Mutating a minibinder against a NadR/Ttd14 AAA domain-containing protein

The binder covers a mostly helical patch on a NadR/Ttd14 AAA domain-containing protein from Pseudomonadota, where hydrophobic side chains lie among charged and polar ones. Every structure and effect on binding described here comes from computation, not experiment.

Target sequence: MPKPQRICLIGAECSGKSTLAQALAAHFGGLWVPEQLRVFCEQQGRTPRADEQAAIMRVQFDQEEQAAAQAMQTGCAYVFCDSAPLLTAVYSDHYFADRSLFDCAHALHARYALTLVLAPDLPWQPDGLQRDGEAVRAAVHTRLQQALQTMHVPQIEVAGLGDARLQAAIEAVETLTC

Starting binder, 77 residues: MEEFKEEFREFFKEALEEAKKNGNKRAAVLLEFLISIFDKDPEDFDFVFRFLPGSEDEFFFSIAAKFFEKILKKKEQ

Structure prediction before any mutation:
Amino acid sequence: MPKPQRICLIGAECSGKSTLAQALAAHFGGLWVPEQLRVFCEQQGRTPRADEQAAIMRVQFDQEEQAAAQAMQTGCAYVFCDSAPLLTAVYSDHYFADRSLFDCAHALHARYALTLVLAPDLPWQPDGLQRDGEAVRAAVHTRLQQALQTMHVPQIEVAGLGDARLQAAIEAVETLTC
Amino acid sequence: MEEFKEEFREFFKEALEEAKKNGNKRAAVLLEFLISIFDKDPEDFDFVFRFLPGSEDEFFFSIAAKFFEKILKKKEQ
């Protein structure tokens, strides 16, 4: 059986990652993996501390490995990952000036067949647990672009609204079959 | 490669202690993660090479080189 292809959806807050990952999974008959940073925030009722970032990155990896194993067993061609270790590293740098996660995050990024970089062009809305605003969204997006520029990984920027955004993402994923 | 499992784990733990002693937080985070992955999937040696951030990080490159050298010596015995 061919290995399932992992497709990372990465972008700043309010970029539509989760909605798009689920829609792609439905369209291609694949699996999706929720963003574990968001799971942490929902379970703990707070944002993580600096010393919790490596563990969140580890849980993201474990959940993606588990989904890939399940996809192989069930014949799913794709696993759509909401976020990646790289985003955790960017947040750790931004909030804590802690750049120690980048080497691990970069190495783990080689697992993705494609990175969909979501433009921050959706309306920003406050999150009660993360109150950082549109300026932080822009800063995080810039940091992600900078990191991805040095990694030489397959990546496509996805922009637009509604069905156009989904169609652009579908077309990007279809490049893996050419 | 299961026959080298304990050598792998011991090597990573020694490297981790050296990284902590030297204040190398980047290496310490990477090595802790390698050890945790190794306990789950010890057959996947390509993780050692995936955790090399290129030739620019001499610590990670030296870890991979020493590990590869150790494995070659074991296979010749």
């Amino acid at each position: 059986m061919p290995k399932p292809q992992r497709i990372c959806l990465i972008g700043a807050e309010c970029s539509g990652k989760s909605t798009l990952a689920q829609a792609l999974a439905a369209h291609f008959g694949g699996l999706w993996v929720p963003e574990q940073l968001r799971v942490f925030c929902e379970q703990q009722g707070r944002t993580p501390r600096a010393d919790e970032q490596a563990a969140i990155m580890r849980v993201q990896f474990d959940q993606e490995e588990q989904a890939a194993a399940q996809a192989m067993q069930t014949g799913c061609a794709y696993v759509f990952c909401d976020s990646a270790p790289l985003l955790t590293a960017v947040y750790s740098d931004h909030y804590f000036a802690d750049r120690s996660l980048f080497d691990c995050a970069h190495a783990l990024h080689a697992r993705y067949a494609l990175t969909l970089v979501l433009a921050p062009d959706l309306p920003w809305q406050p999150d009660g647990l993360q109150r950082d605003g549109e300026a932080v969204r822009a800063a995080v997006h810039t940091r992600l672009q900078q990191a991805l520029q040095t990694m030489h990984v397959p990546q496509i920027e996805v922009a637009g609204l509604g069905d156009a955004r989904l169609q652009a993402a579908i077309e990007a994923v279809e490049t893996l079959t050419c | 490669m299961e026959e080298f499992k304990e050598e792998f784990r011991e090597f990573f733990k020694e490297a981790l202690e050296e990284a902590k002693k030297n204040g190398n937080k980047r290496a310490a985070v990477l090595l802790e993660f390698l050890i945790s992955i190794f306990d789950k999937d010890p057959e996947d040696f390509d993780f050692v090479f995936r955790f090399l951030p290129g030739s620019e990080d001499e610590f990670f490159f030296s870890i991979a080189a020493k590990f590869f050298e150790k494995i070659l010596k074991k296979k010749e015995q």

In the starting model, helix 2 of the binder supplies most of the interface. Its F33 rests against target R58, F61, C104 and L108, while its K25, R26 and K40 form salt bridges with target D98, D103 and D62, respectively. Binder F51, on helix 3, meets target A107 and L108. Each trial mutates the best design so far, called the incumbent.

1. Once R50->L is made, the predicted interaction with the target is strengthened. The arginine on binder helix 3 only grazes target A107, whereas leucine settles against it, plausibly because a nonpolar side chain better suits alanine's methyl group. Target R58 also trades a hydrogen bond with binder S36 for a salt bridge with binder E32. The mutation is kept.

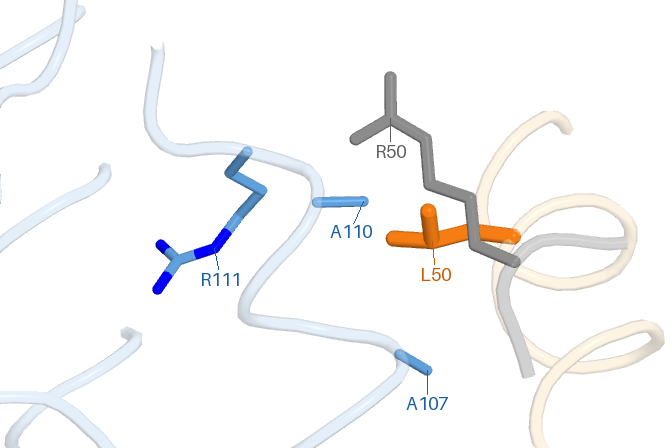
R50->L beside target A107, A110 and R111, with the old side chain gray, the new one orange and target residues blue. Only one of the repeated predictions is pictured each time, with dashes for its possible hydrogen bonds; the description keeps to bonds found in a majority of the models.

2. Predicted binding after V29->N/S36->H is better than that of the incumbent. On binder helix 2, N29 retains valine's contact with target L101 and adds hydrogen bonds to target S100, including its backbone. Binder S36 scarcely reaches target R58, but the larger H36 lies against R58 and D62 and hydrogen-bonds to the latter. Either set of new polar contacts could explain the gain, and both mutations are carried forward.

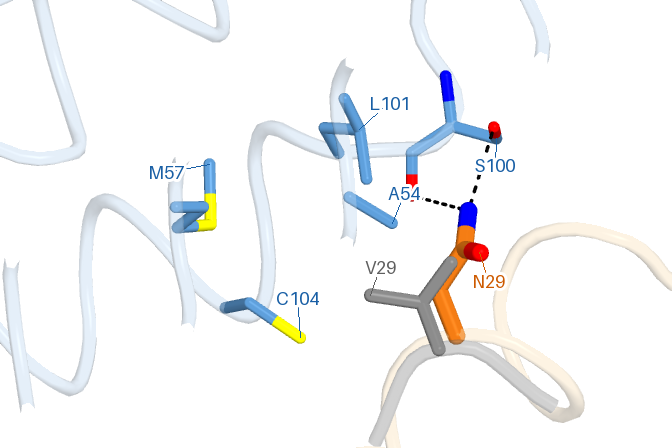
V29->N near target A54, M57, S100, L101 and C104.

3. After I37->E, the binder is predicted to bind far more loosely. Both side chains reach from helix 2 to target F61, but glutamate brings a negative charge close to target D62. Repulsion, together with a poorer hydrophobic partner for the ring, probably accounts for the loss. The incumbent stands.

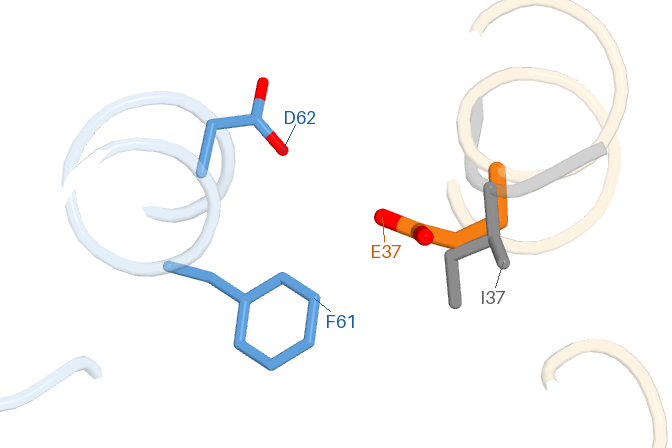
I37->E with target F61 and D62.

4. F33->M/G54->A probably makes no difference to computed binding. Binder M33 preserves the phenylalanine's contacts with target M57, R58, C104 and L108 but loses F61. On helix 3, the alanine replacing binder G54 touches target A107. The mutations may be individually harmless or may offset each other, and neither is kept.

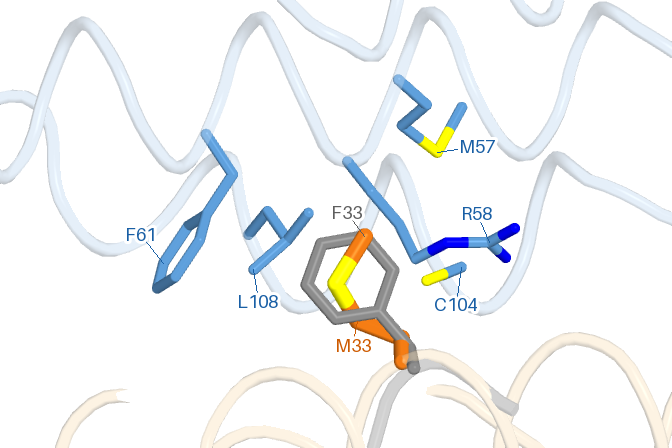
F33->M among target M57, R58, F61, C104 and L108.

5. The binder receives F33->A, and the predicted outcome is a decline in binding. Alanine only brushes target R58 and C104, leaving the phenylalanine's other partners out of reach, and binder F51 loses target L108. This central position appears to need hydrophobic bulk, which methionine can supply and alanine cannot. F33 stays.

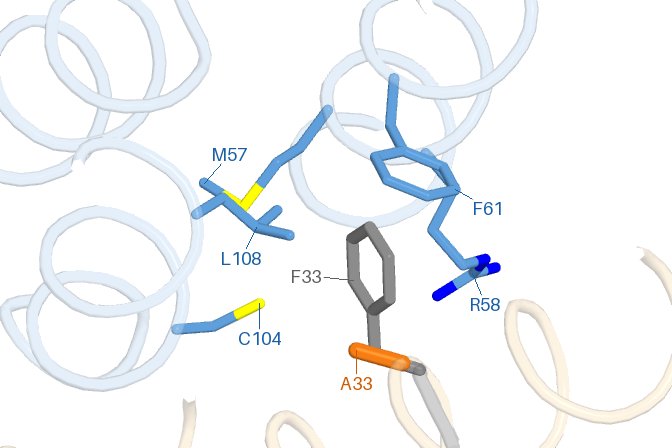
F33->A in the site formed by target M57, R58, F61, C104 and L108.

6. Once L30->Y is made, the modelled interaction is undermined. On helix 2, tyrosine keeps leucine's contacts with target D103 and C104 and extends to A107. Although other contacts form too, binder N29 loses its hydrogen bond to the target S100 backbone, binder F33 loses target M57, and binder F51 loses target A107. The larger ring may unsettle its neighbors, and leucine is retained.

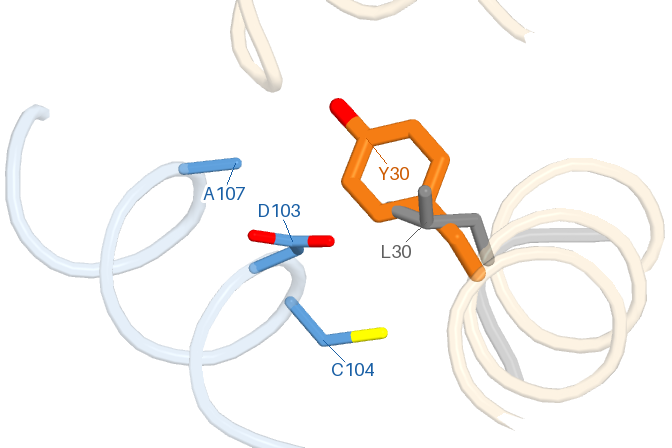
L30->Y beside target D103, C104 and A107.

7. With F49->N/P53->Q, predicted binding surpasses that of the incumbent. Neither helix 3 position touches the target consistently, before or after. Instead, binder F47 gains contact with target L108, and binder S55 forms a hydrogen bond to target D103. The effect seems indirect: replacing proline, for instance, could let the helix end settle differently, though the two mutations are not tested apart. Both join the incumbent.

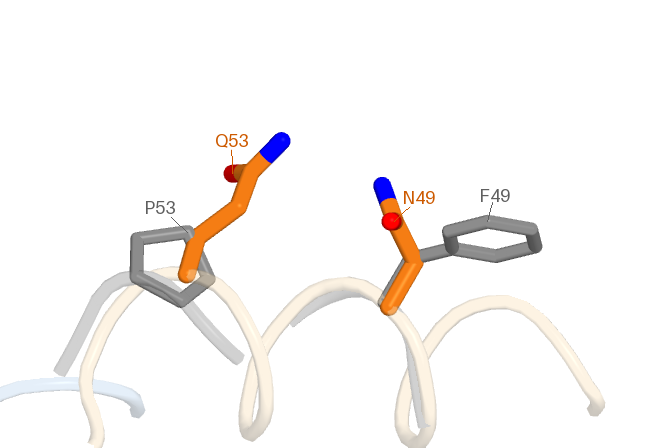
F49->N/P53->Q, with no target residue close enough to be drawn.

8. After K40->H/D57->E, much looser binding is expected. Binder K40, on helix 2, forms a salt bridge with target D62, which the shorter, mostly neutral histidine hardly reaches. In a binder loop, D57 grazes target D103, while E57 has no lasting contact. The pose shifts, and binder F47 and F51 lose hydrophobic contacts. The broken salt bridge is a plausible cause, but it is not isolated. The pair is discarded.

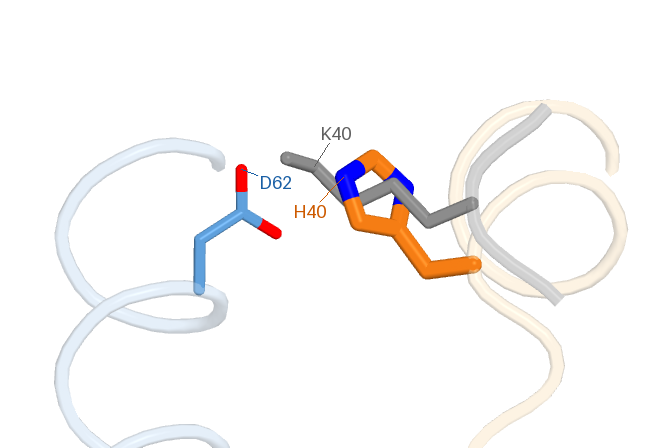
K40->H with target D62.

9. F61->K probably leaves predicted binding unchanged. This is the binder's own F61, on helix 4, where neither phenylalanine nor lysine makes steady contact with the target. That may explain why so different a side chain is tolerated. The incumbent remains.

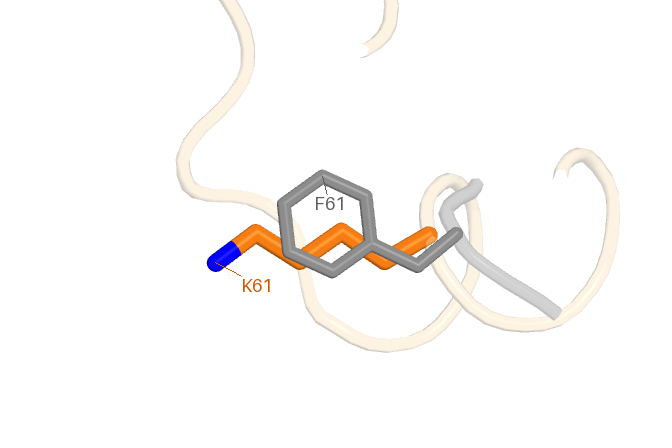
Binder F61->K, with no target residue near enough to be drawn.

10. The binder receives F33->M/D46->L, and no change in binding is predicted. Methionine again gives up target F61. On helix 3, binder D46 has no steady partner, whereas L46 meets target F61, L108 and R111. The pose shifts, and binder F47 also loses target F61. New and lost packing may roughly cancel, and the pair is not adopted.

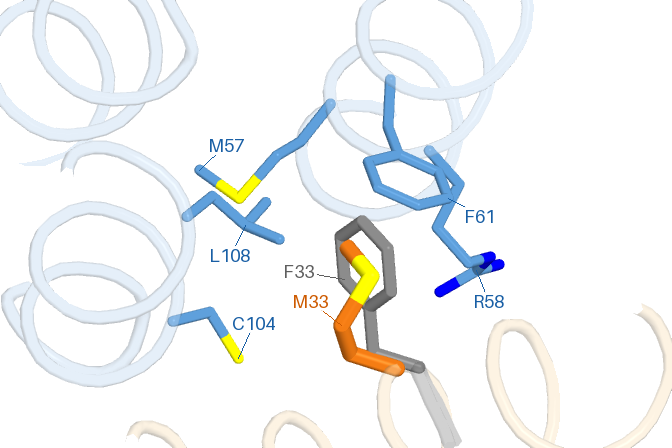
F33->M against target M57, R58, F61, C104 and L108.

11. Once L30->V is made, the computed interaction is preserved. Valine still touches target C104 but no longer D103, while binder F51 gains target C104 and binder F47 loses target L108. Together with trial 6, this suggests that the position accepts a smaller aliphatic side chain more readily than a large ring. L30 stays.

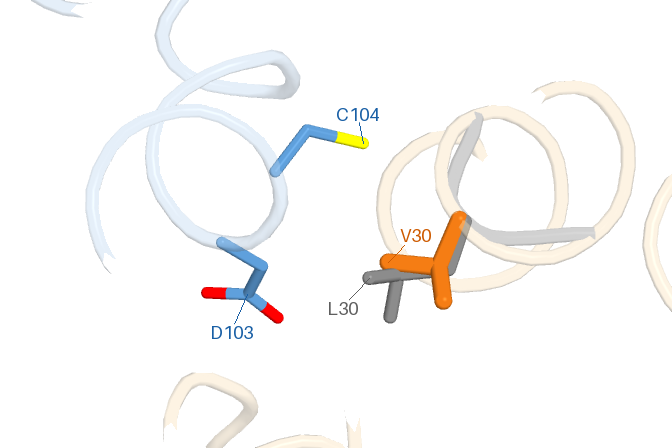
L30->V with target D103 and C104.

12. Predicted binding after G54->A/E69->K is on par with that of the incumbent. Binder G54 only skims target D103, H106 and A107, and alanine makes firmer contact with H106 and A107. Binder position 69, on helix 4, has no steady target contact with either charge. The extra methyl group seems to fit without clear benefit, so neither mutation is kept.

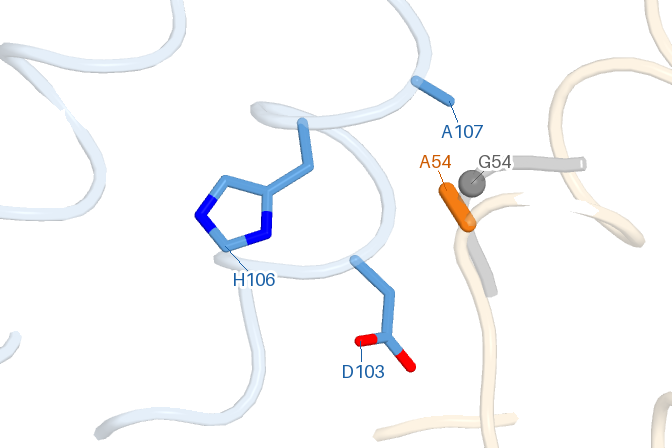
G54->A beside target D103, H106 and A107.

13. After A27->F/K75->F, the binder is expected to bind far more weakly. These positions, on binder helices 2 and 4, make no steady target contact before or after, so direct contacts do not explain the result. Elsewhere, binder L30, F47 and F51 lose target D103, F61 and L108, respectively. One or both new rings may disturb the binder's own packing. The incumbent is unchanged.

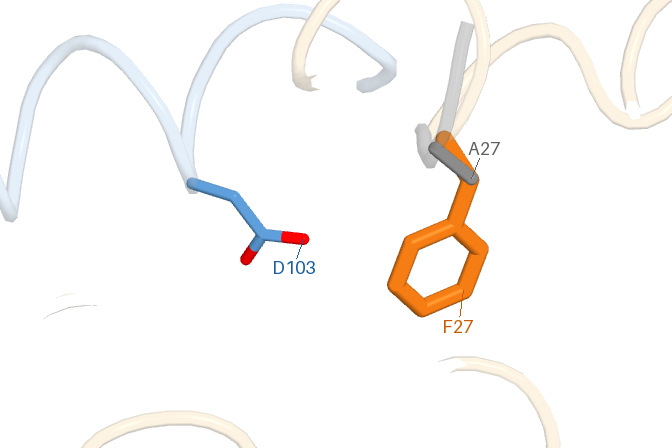
A27->F with target D103.

14. I37->V/G54->A probably impairs binding, according to the prediction. Binder V37 still touches target F61, and binder A54 touches target A107. Because G54->A appears in two neutral pairs, suspicion falls on the shorter valine, which may cover the ring less fully. That reading agrees with trial 3 but remains an inference. Both mutations are dropped.

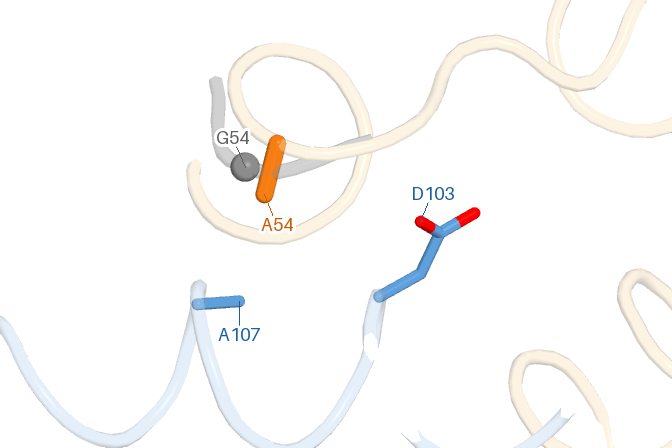
G54->A near target D103 and A107.

15. The binder receives E32->H/F33->Y, and the predicted outcome is a steep decline. The variant cannot be placed on the target with confidence, so its contacts are unknown. On helix 2, histidine removes the negative charge that pairs with target R58, and tyrosine adds a hydroxyl to a largely hydrophobic site. Either could be responsible, and neither is kept.

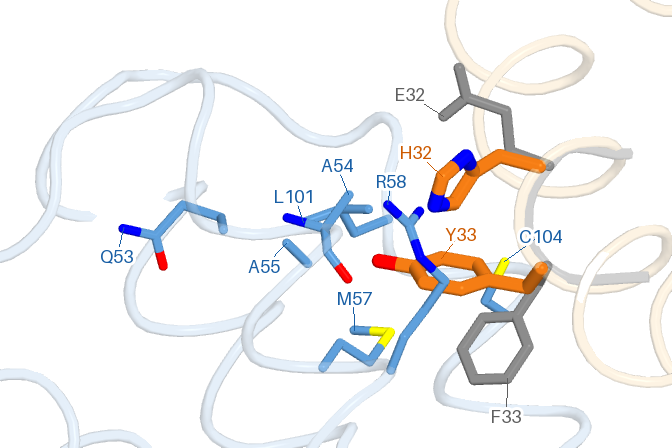
E32->H/F33->Y laid onto the earlier design's pose, near target Q53, A54, A55, M57, R58, L101 and C104.

The best design is the one from trial 7, which carries V29->N/S36->H/F49->N/R50->L/P53->Q. It is predicted to bind far better than the starting binder, and its interface is modelled with confidence.

Final binder: MEEFKEEFREFFKEALEEAKKNGNKRAANLLEFLIHIFDKDPEDFDFVNLFLQGSEDEFFFSIAAKFFEKILKKKEQ

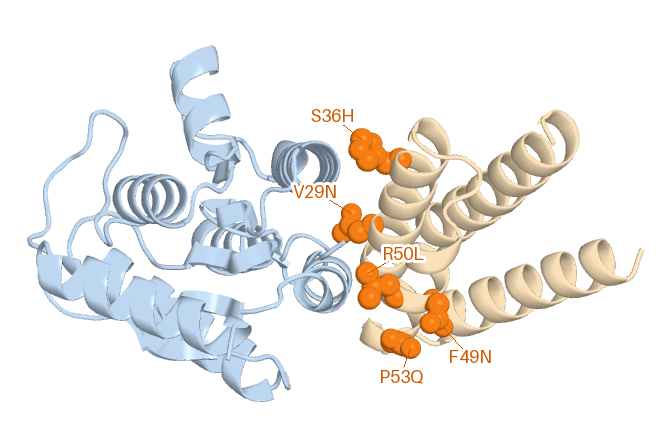
The final complex, with the target pale blue, the binder pale orange and side chains that differ from the start shown as orange spheres.

Against this target, the predictions favor a hydrophobic center with matched polar groups around it. Binder position 33 needs a large nonpolar side chain, phenylalanine or perhaps methionine, over target M57, R58, C104 and L108. Isoleucine at binder position 37 suits target F61, and leucine or valine at 30 suits target C104. Binder F47, L50 and F51 extend this packing across target F61, A107 and L108.

Around that center, the favored design pairs binder R26 and S55 with target D103, binder N29 with target S100, binder E32 with target R58, and binder H36 and K40 with target D62. The predictions argue against alanine at binder position 33, tyrosine at 30, and glutamate or probably valine at 37. They also discourage the pairs K40->H/D57->E, E32->H/F33->Y and A27->F/K75->F, the last a reminder that positions without target contacts can still matter.